The target is Transcriptional Coactivator p15 (PC4), from Clostridia.

Target sequence: MITINKSGNEQLRIQSGTYKGIEYIDIRVYYYNAAQQEWKPSRKGVAFKRELLLEVVRALEQVAGEHKQQAS

Starting antibody Fv, with each chain numbered sequentially: VH: EVQLVESGGGLVQPGGSLRLSCAASEFTVSSYAMSWVRQAPGKGLEWVSVIYGSGNTYYADSVKGRFTISRDSSKNTLYLQMNSLRAEDTAVYYCAREDENLAFDYWGQGTLVTVSS VL: DIQMTQPPSPLFASVGDRVTITCRASQSVRNYLAWYQQKPGKAPKLLIYKASNLESGVPSRFSGSGSETEFTLTISSLQPDDFATYYCQQGRGVTLTFGQGTKVEIK

Modelled complex:
Amino acid sequence: MITINKSGNEQLRIQSGTYKGIEYIDIRVYYYNAAQQEWKPSRKGVAFKRELLLEVVRALEQVAGEHKQQAS
Amino acid sequence: EVQLVESGGGLVQPGGSLRLSCAASEFTVSSYAMSWVRQAPGKGLEWVSVIYGSGNTYYADSVKGRFTISRDSSKNTLYLQMNSLRAEDTAVYYCAREDENLAFDYWGQGTLVTVSS
Amino acid sequence: DIQMTQPPSPLFASVGDRVTITCRASQSVRNYLAWYQQKPGKAPKLLIYKASNLESGVPSRFSGSGSETEFTLTISSLQPDDFATYYCQQGRGVTLTFGQGTKVEIK
Repeated sequence: MITINKSGNEQLRIQSGTYKGIEYIDIRVYYYNAAQQEWKPSRKGVAFKRELLLEVVRALEQVAGEHKQQAS
Repeated sequence: EVQLVESGGGLVQPGGSLRLSCAASEFTVSSYAMSWVRQAPGKGLEWVSVIYGSGNTYYADSVKGRFTISRDSSKNTLYLQMNSLRAEDTAVYYCAREDENLAFDYWGQGTLVTVSS
Repeated sequence: DIQMTQPPSPLFASVGDRVTITCRASQSVRNYLAWYQQKPGKAPKLLIYKASNLESGVPSRFSGSGSETEFTLTISSLQPDDFATYYCQQGRGVTLTFGQGTKVEIK
């Protein structure tokens, strides 16, 4: 599991798992619940089958390159 | 073991068409990014086209509009439809699988396409 | 498109030499770079992925380094089996590009 601080009380958590024999990647916002002193998952997130991971990585890098080229 | 076997190469006149096949064993072609890579005689490797697990396809500029990559999940086979062939398309054509490491881990032995009068 | 350039071929070397092959990208490819070995009449074979990771079954005399635009494949002590052509390949973004290759020949 990889955690990226998003804001003061929100994290982006990236993790893999298996559900009914299918491997998946989950990317989800977690929020800190101060009353319970614990991080909880939100409904803000996406999950996709692990077989799509290579394309998702390449698509993200493609988008990143387009941002750098928006100079005009 | 993982195997990729290309077929369908041969001699074709300029302007002609040819369809290459790549039969896969020990893995499902629709679960991986699959590419065609070609090599002209005495020359280097040139990436031609990819089909991703999603079904999205991309092409090198040199073949865009003339070549179509596709797959048939029932036959576990990758295809390259080549139209409007030119002499510079003469090459050995490899099919290759990409894994999560963003590299071609398995290659076929290639099929020769010769475009000549 | 991202262009990949490998310096002049052939590269002449003797068994036991330290051999260094370079690869330059026209723009950053981060670490999305692979190295392949190819012998005449054979399909290419993966050596290095993500710039520096050795593929399983590849001898430890092979190593890769670099990032962004400049990359190096090193053979620490050249063996007779290592006379071949070496290609770099970038995989940043949805389309791919190979370098033109560097042939290592016997001196």

All structures and outcomes here are a model's predictions, unverified by experiment.

What happens with heavy D99N and light R92H, when D99 only grazes target L54 and R92 forms a salt bridge with target E61? The mutant scores far below the starting design, which remains the parent. It cannot be placed reliably on the target, so its contacts are unknown. Histidine is shorter than arginine and mostly neutral, so the salt bridge is a likely casualty, though D99N may contribute too.

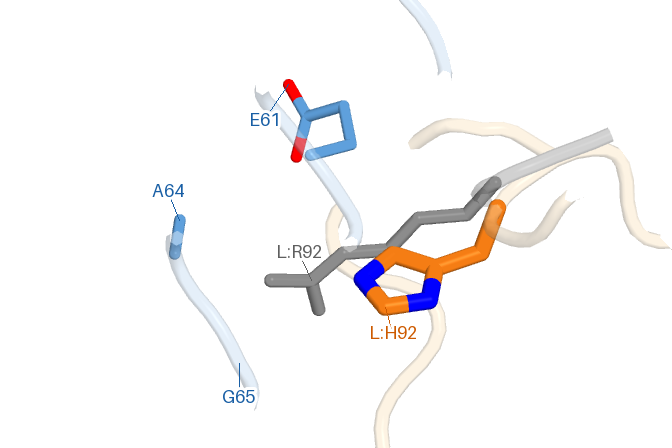
Light R92H near target E61, A64 and G65, with the old side chain gray, the new one orange and target residues blue. Each close-up shows one of several predicted models, with close polar atoms joined by dashes; the discussion ignores those that don't recur across predictions.

Heavy S54 hydrogen-bonds to target E55, while light V94 rests against target R58 and bonds to Q62 through its backbone. How does S54Y with V94Q fare? The pair is predicted to diminish binding sharply, and the pose becomes uncertain. Tyrosine may be too long to reproduce serine's bond, and glutamine gives up a compact nonpolar surface.

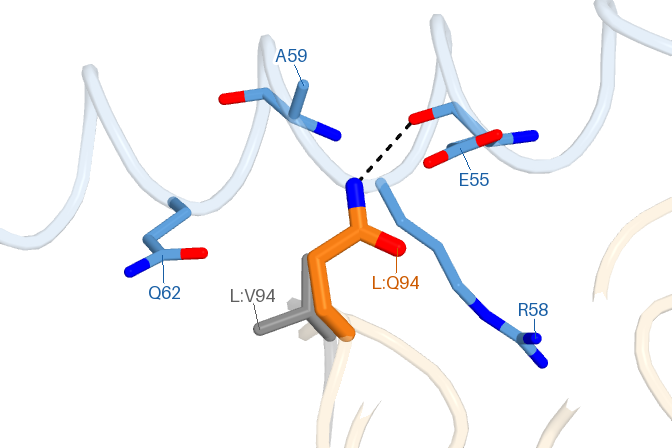
Light V94Q near target E55, R58, A59 and Q62.

What if heavy S54F replaces that same partner of E55, while light G93P changes a glycine that brushes target R58, E61 and Q62? This mutant ranks much worse, with no dependable pose. Phenylalanine has no hydroxyl to offer E55, and proline restricts the backbone of CDR-L3; either could be responsible.

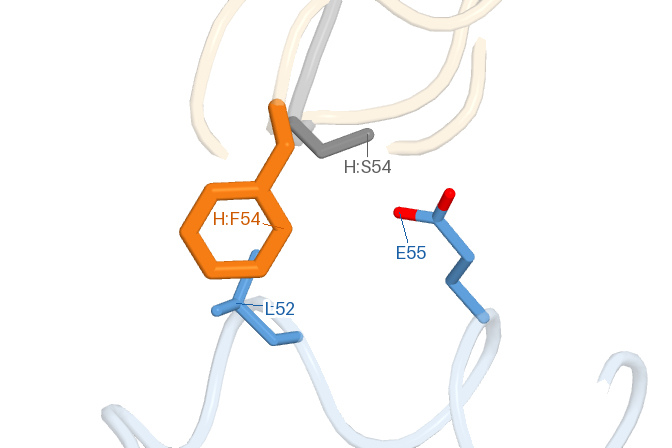
Heavy S54F, superimposed on the parent's pose, near target L52 and E55.

Heavy Y52 lies against target L54, E55 and R58 and hydrogen-bonds to R58, and heavy E100 forms a salt bridge with target R50. What do Y52N and E100Y do together? Predicted affinity decreases steeply, and the model settles on no clear arrangement. Removing both a broad aromatic surface and a complementary charge probably weakens two parts of the interface at once.

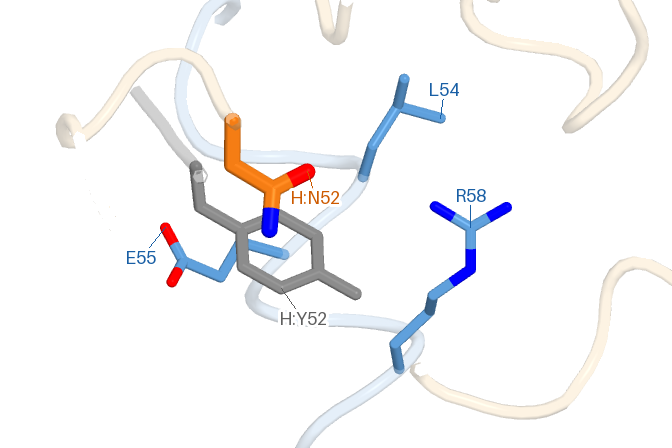
Heavy Y52N near target L54, E55 and R58.

How about heavy S54R with light V94N, changing the serine bonded to target E55 and the valine beside target R58? The combination is predicted to be very harmful, and its contacts cannot be trusted. Arginine could in principle pair with E55, but may be too long for a spot that serine already reaches. The more polar asparagine could also be at fault.

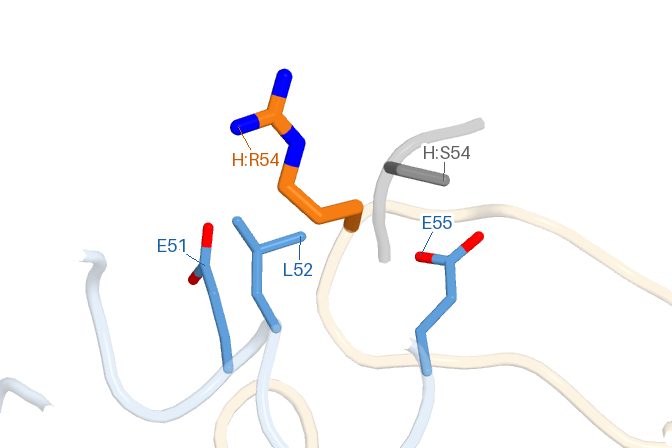
Heavy S54R near target E51, L52 and E55.

Heavy S31 hydrogen-bonds to target E51, and light Y32 touches target V57 and hydrogen-bonds to E61. What comes of S31R plus Y32N? The mutant scores below the parent, and its placement is doubtful. Asparagine probably cannot span V57 and E61 as tyrosine does, and any attraction between the new arginine and E51 seems insufficient to compensate.

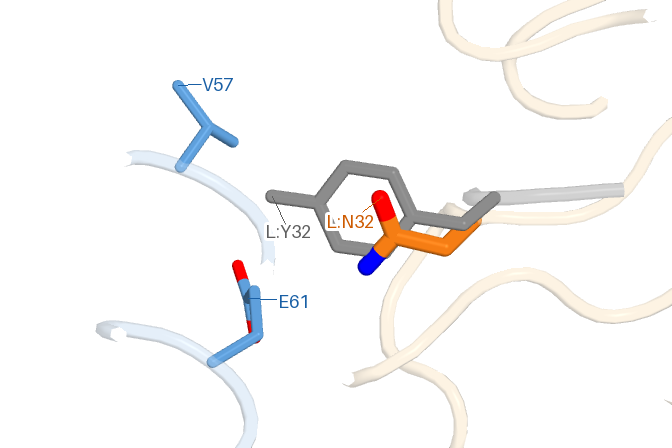
Light Y32N near target V57 and E61.

And heavy S31I with light R92H, which alter the hydrogen bond to target E51 and the salt bridge to E61? This pair ranks far worse, without a credible pose. Isoleucine's side chain cannot hydrogen-bond. Both mutants carrying R92H fall a long way, which casts suspicion on the histidine without isolating it.

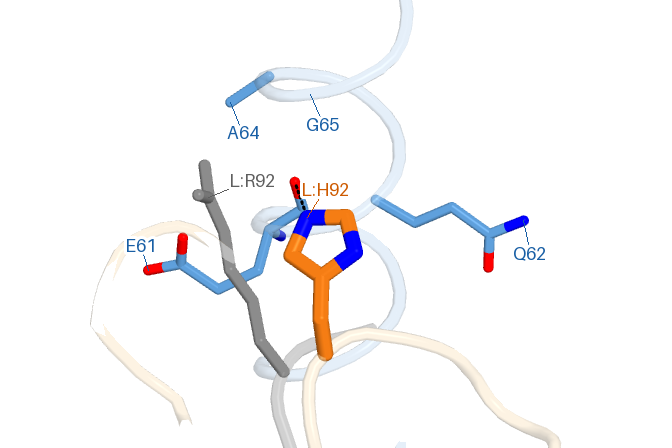
Light R92H near target E61, Q62, A64 and G65.

Heavy L102, in CDR-H3, sits against target L54 and R58. What does L102F do? It is predicted to boost binding, and this mutant becomes the parent. F102 keeps both contacts and adds target V57, although heavy Y52 loses touch with L54. The larger ring probably covers more of the nonpolar patch that L54 and V57 form on the target's helix.

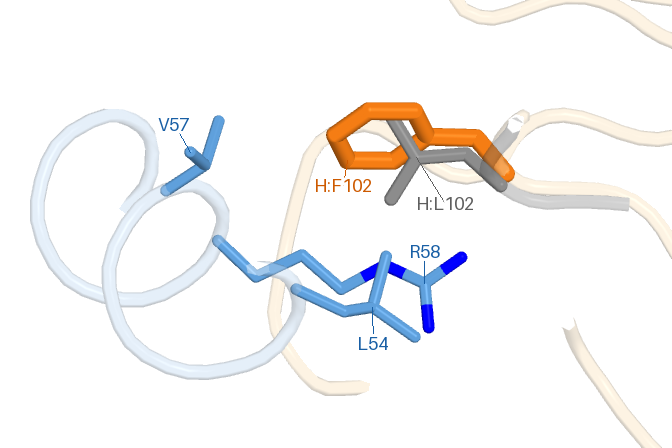
Heavy L102F near target L54, V57 and R58.

What about heavy Y52I with heavy F102K, when Y52 contacts target E55 and R58 and F102 covers L54, V57 and R58? Predicted affinity decreases greatly, and the pose is unresolved. Lysine would bring positive charge to a nonpolar patch beside R58, while isoleucine cannot replace tyrosine's hydrogen bond to that arginine.

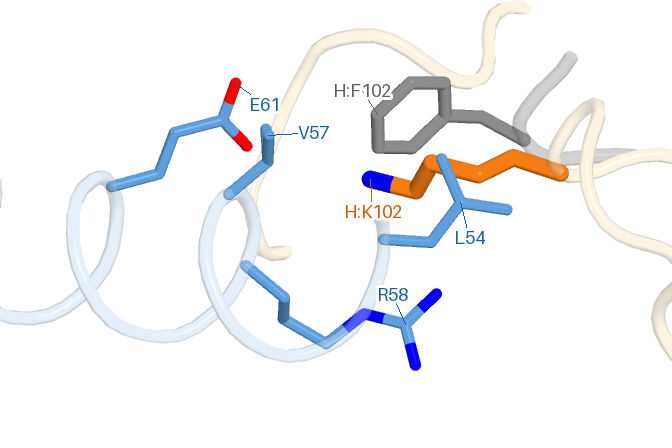
Heavy F102K near target L54, V57, R58 and E61.

Heavy S54 bonds to target E55, and heavy E100 pairs with R50. How do S54D and E100Q fare? They score far below the parent, leaving no reliable view of the interface. Both shifts in charge look unfavorable: aspartate would face the acidic E55, and neutral glutamine cannot form a salt bridge with R50.

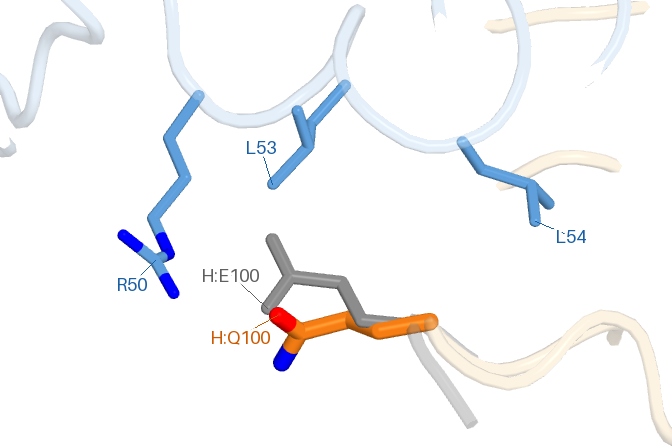
Heavy E100Q, superimposed on the parent's pose, near target R50, L53 and L54.

What does light S28D do, at a CDR-L1 position with no lasting target contact? It is predicted to be harmless, ranking about level with the parent, and is not carried forward. The aspartate finds no steady partner either, so its charge probably matters little here.

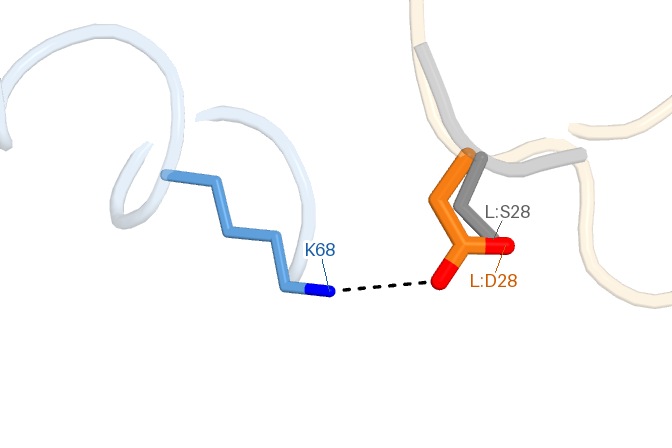
Light S28D, shown with target K68.

What happens when heavy E100W alone replaces the glutamate paired with target R50? The mutant ranks worse. Tryptophan still lies against R50, and heavy Y52 regains contact with L54, but the salt bridge is gone. This suggests that charge matters more than bulk at this position.

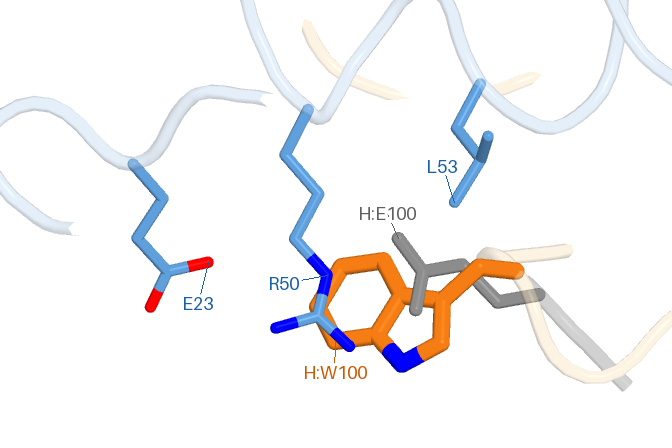
Heavy E100W near target E23, R50 and L53.

Light R92 both leans on target E61 and pairs with its charge. How does R92Y alone fare? Predicted affinity decreases. Tyrosine stays against E61 without a salt bridge, while light Y32 loses target V57 and light V94 loses R58. The arginine's charge may help seat the neighboring light-chain residues as well.

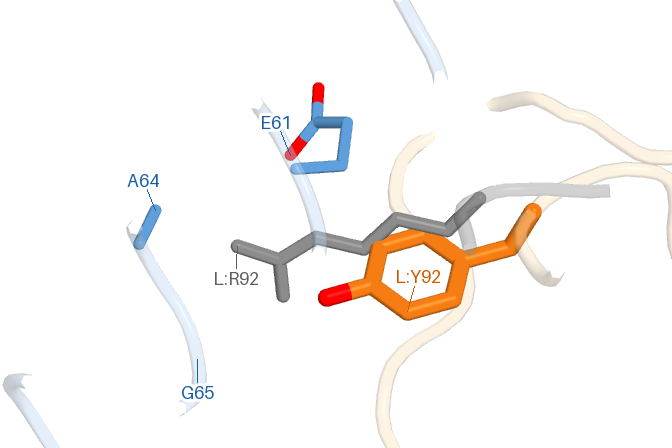
Light R92Y near target E61, A64 and G65.

Heavy G53 just skims target L52, and light G93 now makes a backbone hydrogen bond to target R58. What do G53A and G93I bring? The pair is predicted to be helpful, and both mutations enter the parent. A53 meets target E51, while I93 loses the backbone bond and only brushes R58 and Q62. Heavy Y52 regains L54, but it and heavy F102 no longer press against R58. These mixed changes do not readily explain the gain; replacing flexible glycines may steady the loops.

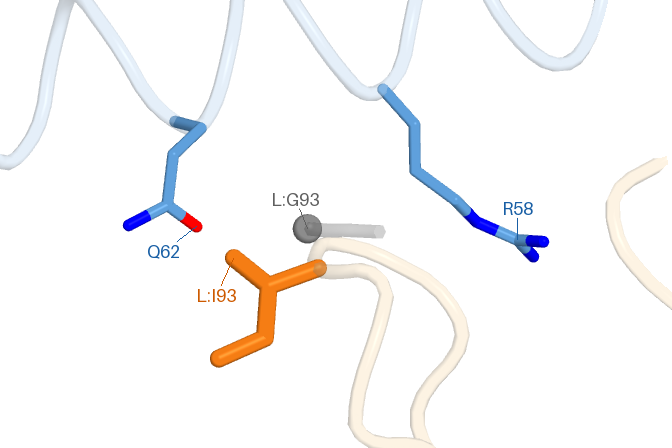
Light G93I near target R58 and Q62.

Heavy E98 touches target L54 and forms a salt bridge with R58, as light R92 does with E61. What follows from E98L with R92Y? The mutant is predicted to diminish binding severely, and no pose is convincing. Two charge pairs are removed together. R92Y alone cost less in an earlier parent, which hints that E98 matters too.

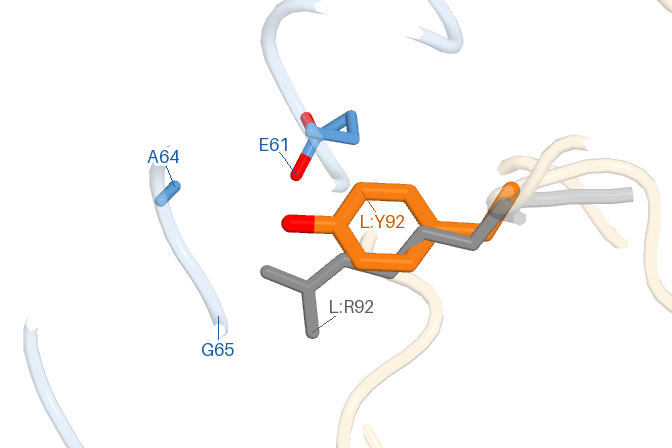
Light R92Y, superimposed on the parent's pose, near target E61, A64 and G65.

What about heavy A53L with light L96I, when A53 touches target E51 and L96 is only at the edge of R58? This mutant scores far below the parent. Both positions keep those contacts, heavy F102 regains R58, and light I93 settles against E61 and Q62. However, heavy S31 and light Y32 lose their hydrogen bonds to E51 and E61, and heavy E100 no longer lies against R50. The larger leucine may push the antibody out of register, though L96I could share the blame.

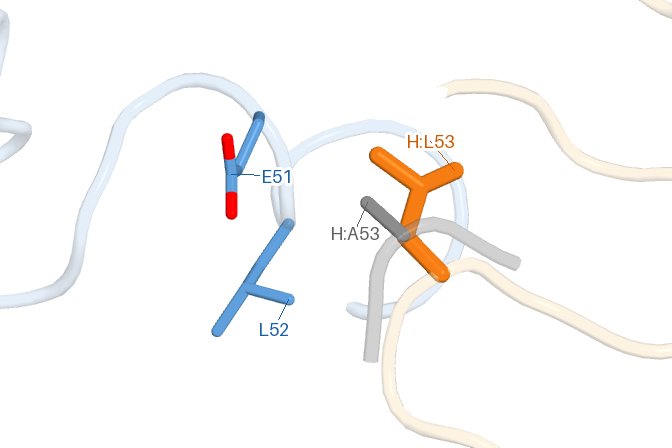
Heavy A53L near target E51 and L52.

Light G91 hydrogen-bonds to target R58 through its backbone, and light T95 has no persistent target contact. How do G91T and T95S fare? Predicted affinity increases, and the mutant becomes the parent. T91 keeps the backbone bond, and S95 stays clear of the target. Heavy F102 returns to R58, and light I93 now rests against E61 and Q62. The effect is probably indirect, through the shape of CDR-L3, and cannot be assigned to either mutation.

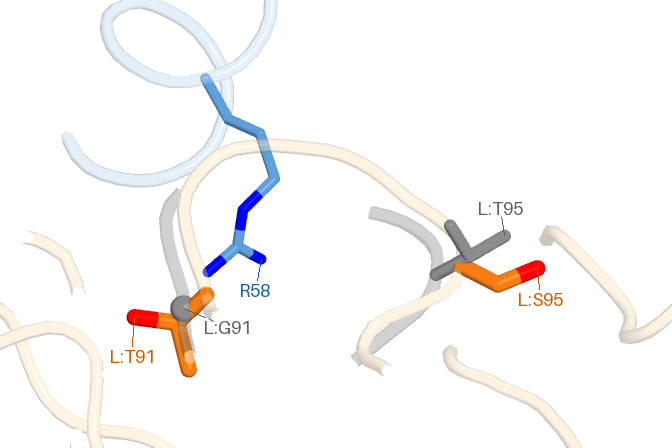
Light G91T and T95S, shown with target R58.

Heavy Y52 now contacts target L54 and E55 and hydrogen-bonds to R58. What does Y52L do? It ranks worse and is not kept. Leucine retains only the contact with E55, suggesting that tyrosine's reach and hydroxyl both count.

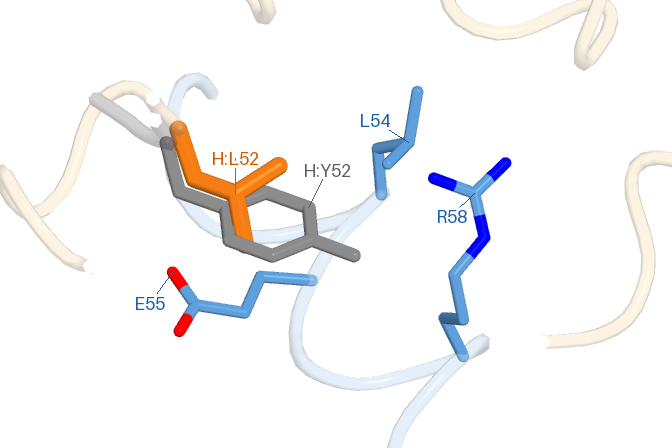
Heavy Y52L near target L54, E55 and R58.

The best design carries heavy G53A and L102F with light G91T, G93I and T95S. It scores far above the start, with a confidently predicted interface.

Its sequence: VH: EVQLVESGGGLVQPGGSLRLSCAASEFTVSSYAMSWVRQAPGKGLEWVSVIYASGNTYYADSVKGRFTISRDSSKNTLYLQMNSLRAEDTAVYYCAREDENFAFDYWGQGTLVTVSS VL: DIQMTQPPSPLFASVGDRVTITCRASQSVRNYLAWYQQKPGKAPKLLIYKASNLESGVPSRFSGSGSETEFTLTISSLQPDDFATYYCQQTRIVSLTFGQGTKVEIK

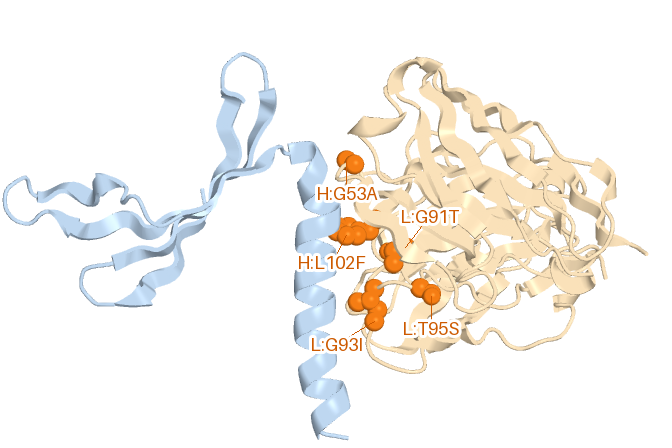
The whole final complex, with the target pale blue, the antibody pale orange and side chains that differ from the start as orange spheres.

What does this target want from a binder? The predictions favor nonpolar cover for the helical patch at L54 and V57, surrounded by complementary charges. Phenylalanine at heavy 102 supplies the cover. Glutamates at heavy 98 and 100 meet target R58 and R50, while arginines at light 30 and 92 meet E61, supported by light Y32. Heavy Y52 spans L54, E55 and R58, and the small polar heavy S54 and N56 hydrogen-bond to E55. Alanine at heavy 53 and threonine and isoleucine at light 91 and 93 are also favored, though only tested in pairs.

The predictions argue against trading salt bridges for neutral bulk or shrinking heavy Y52. Less certainly, since the evidence comes from paired mutations, they disfavor large residues at heavy 53, bulk or negative charge at heavy 54, and positive charge at heavy 102.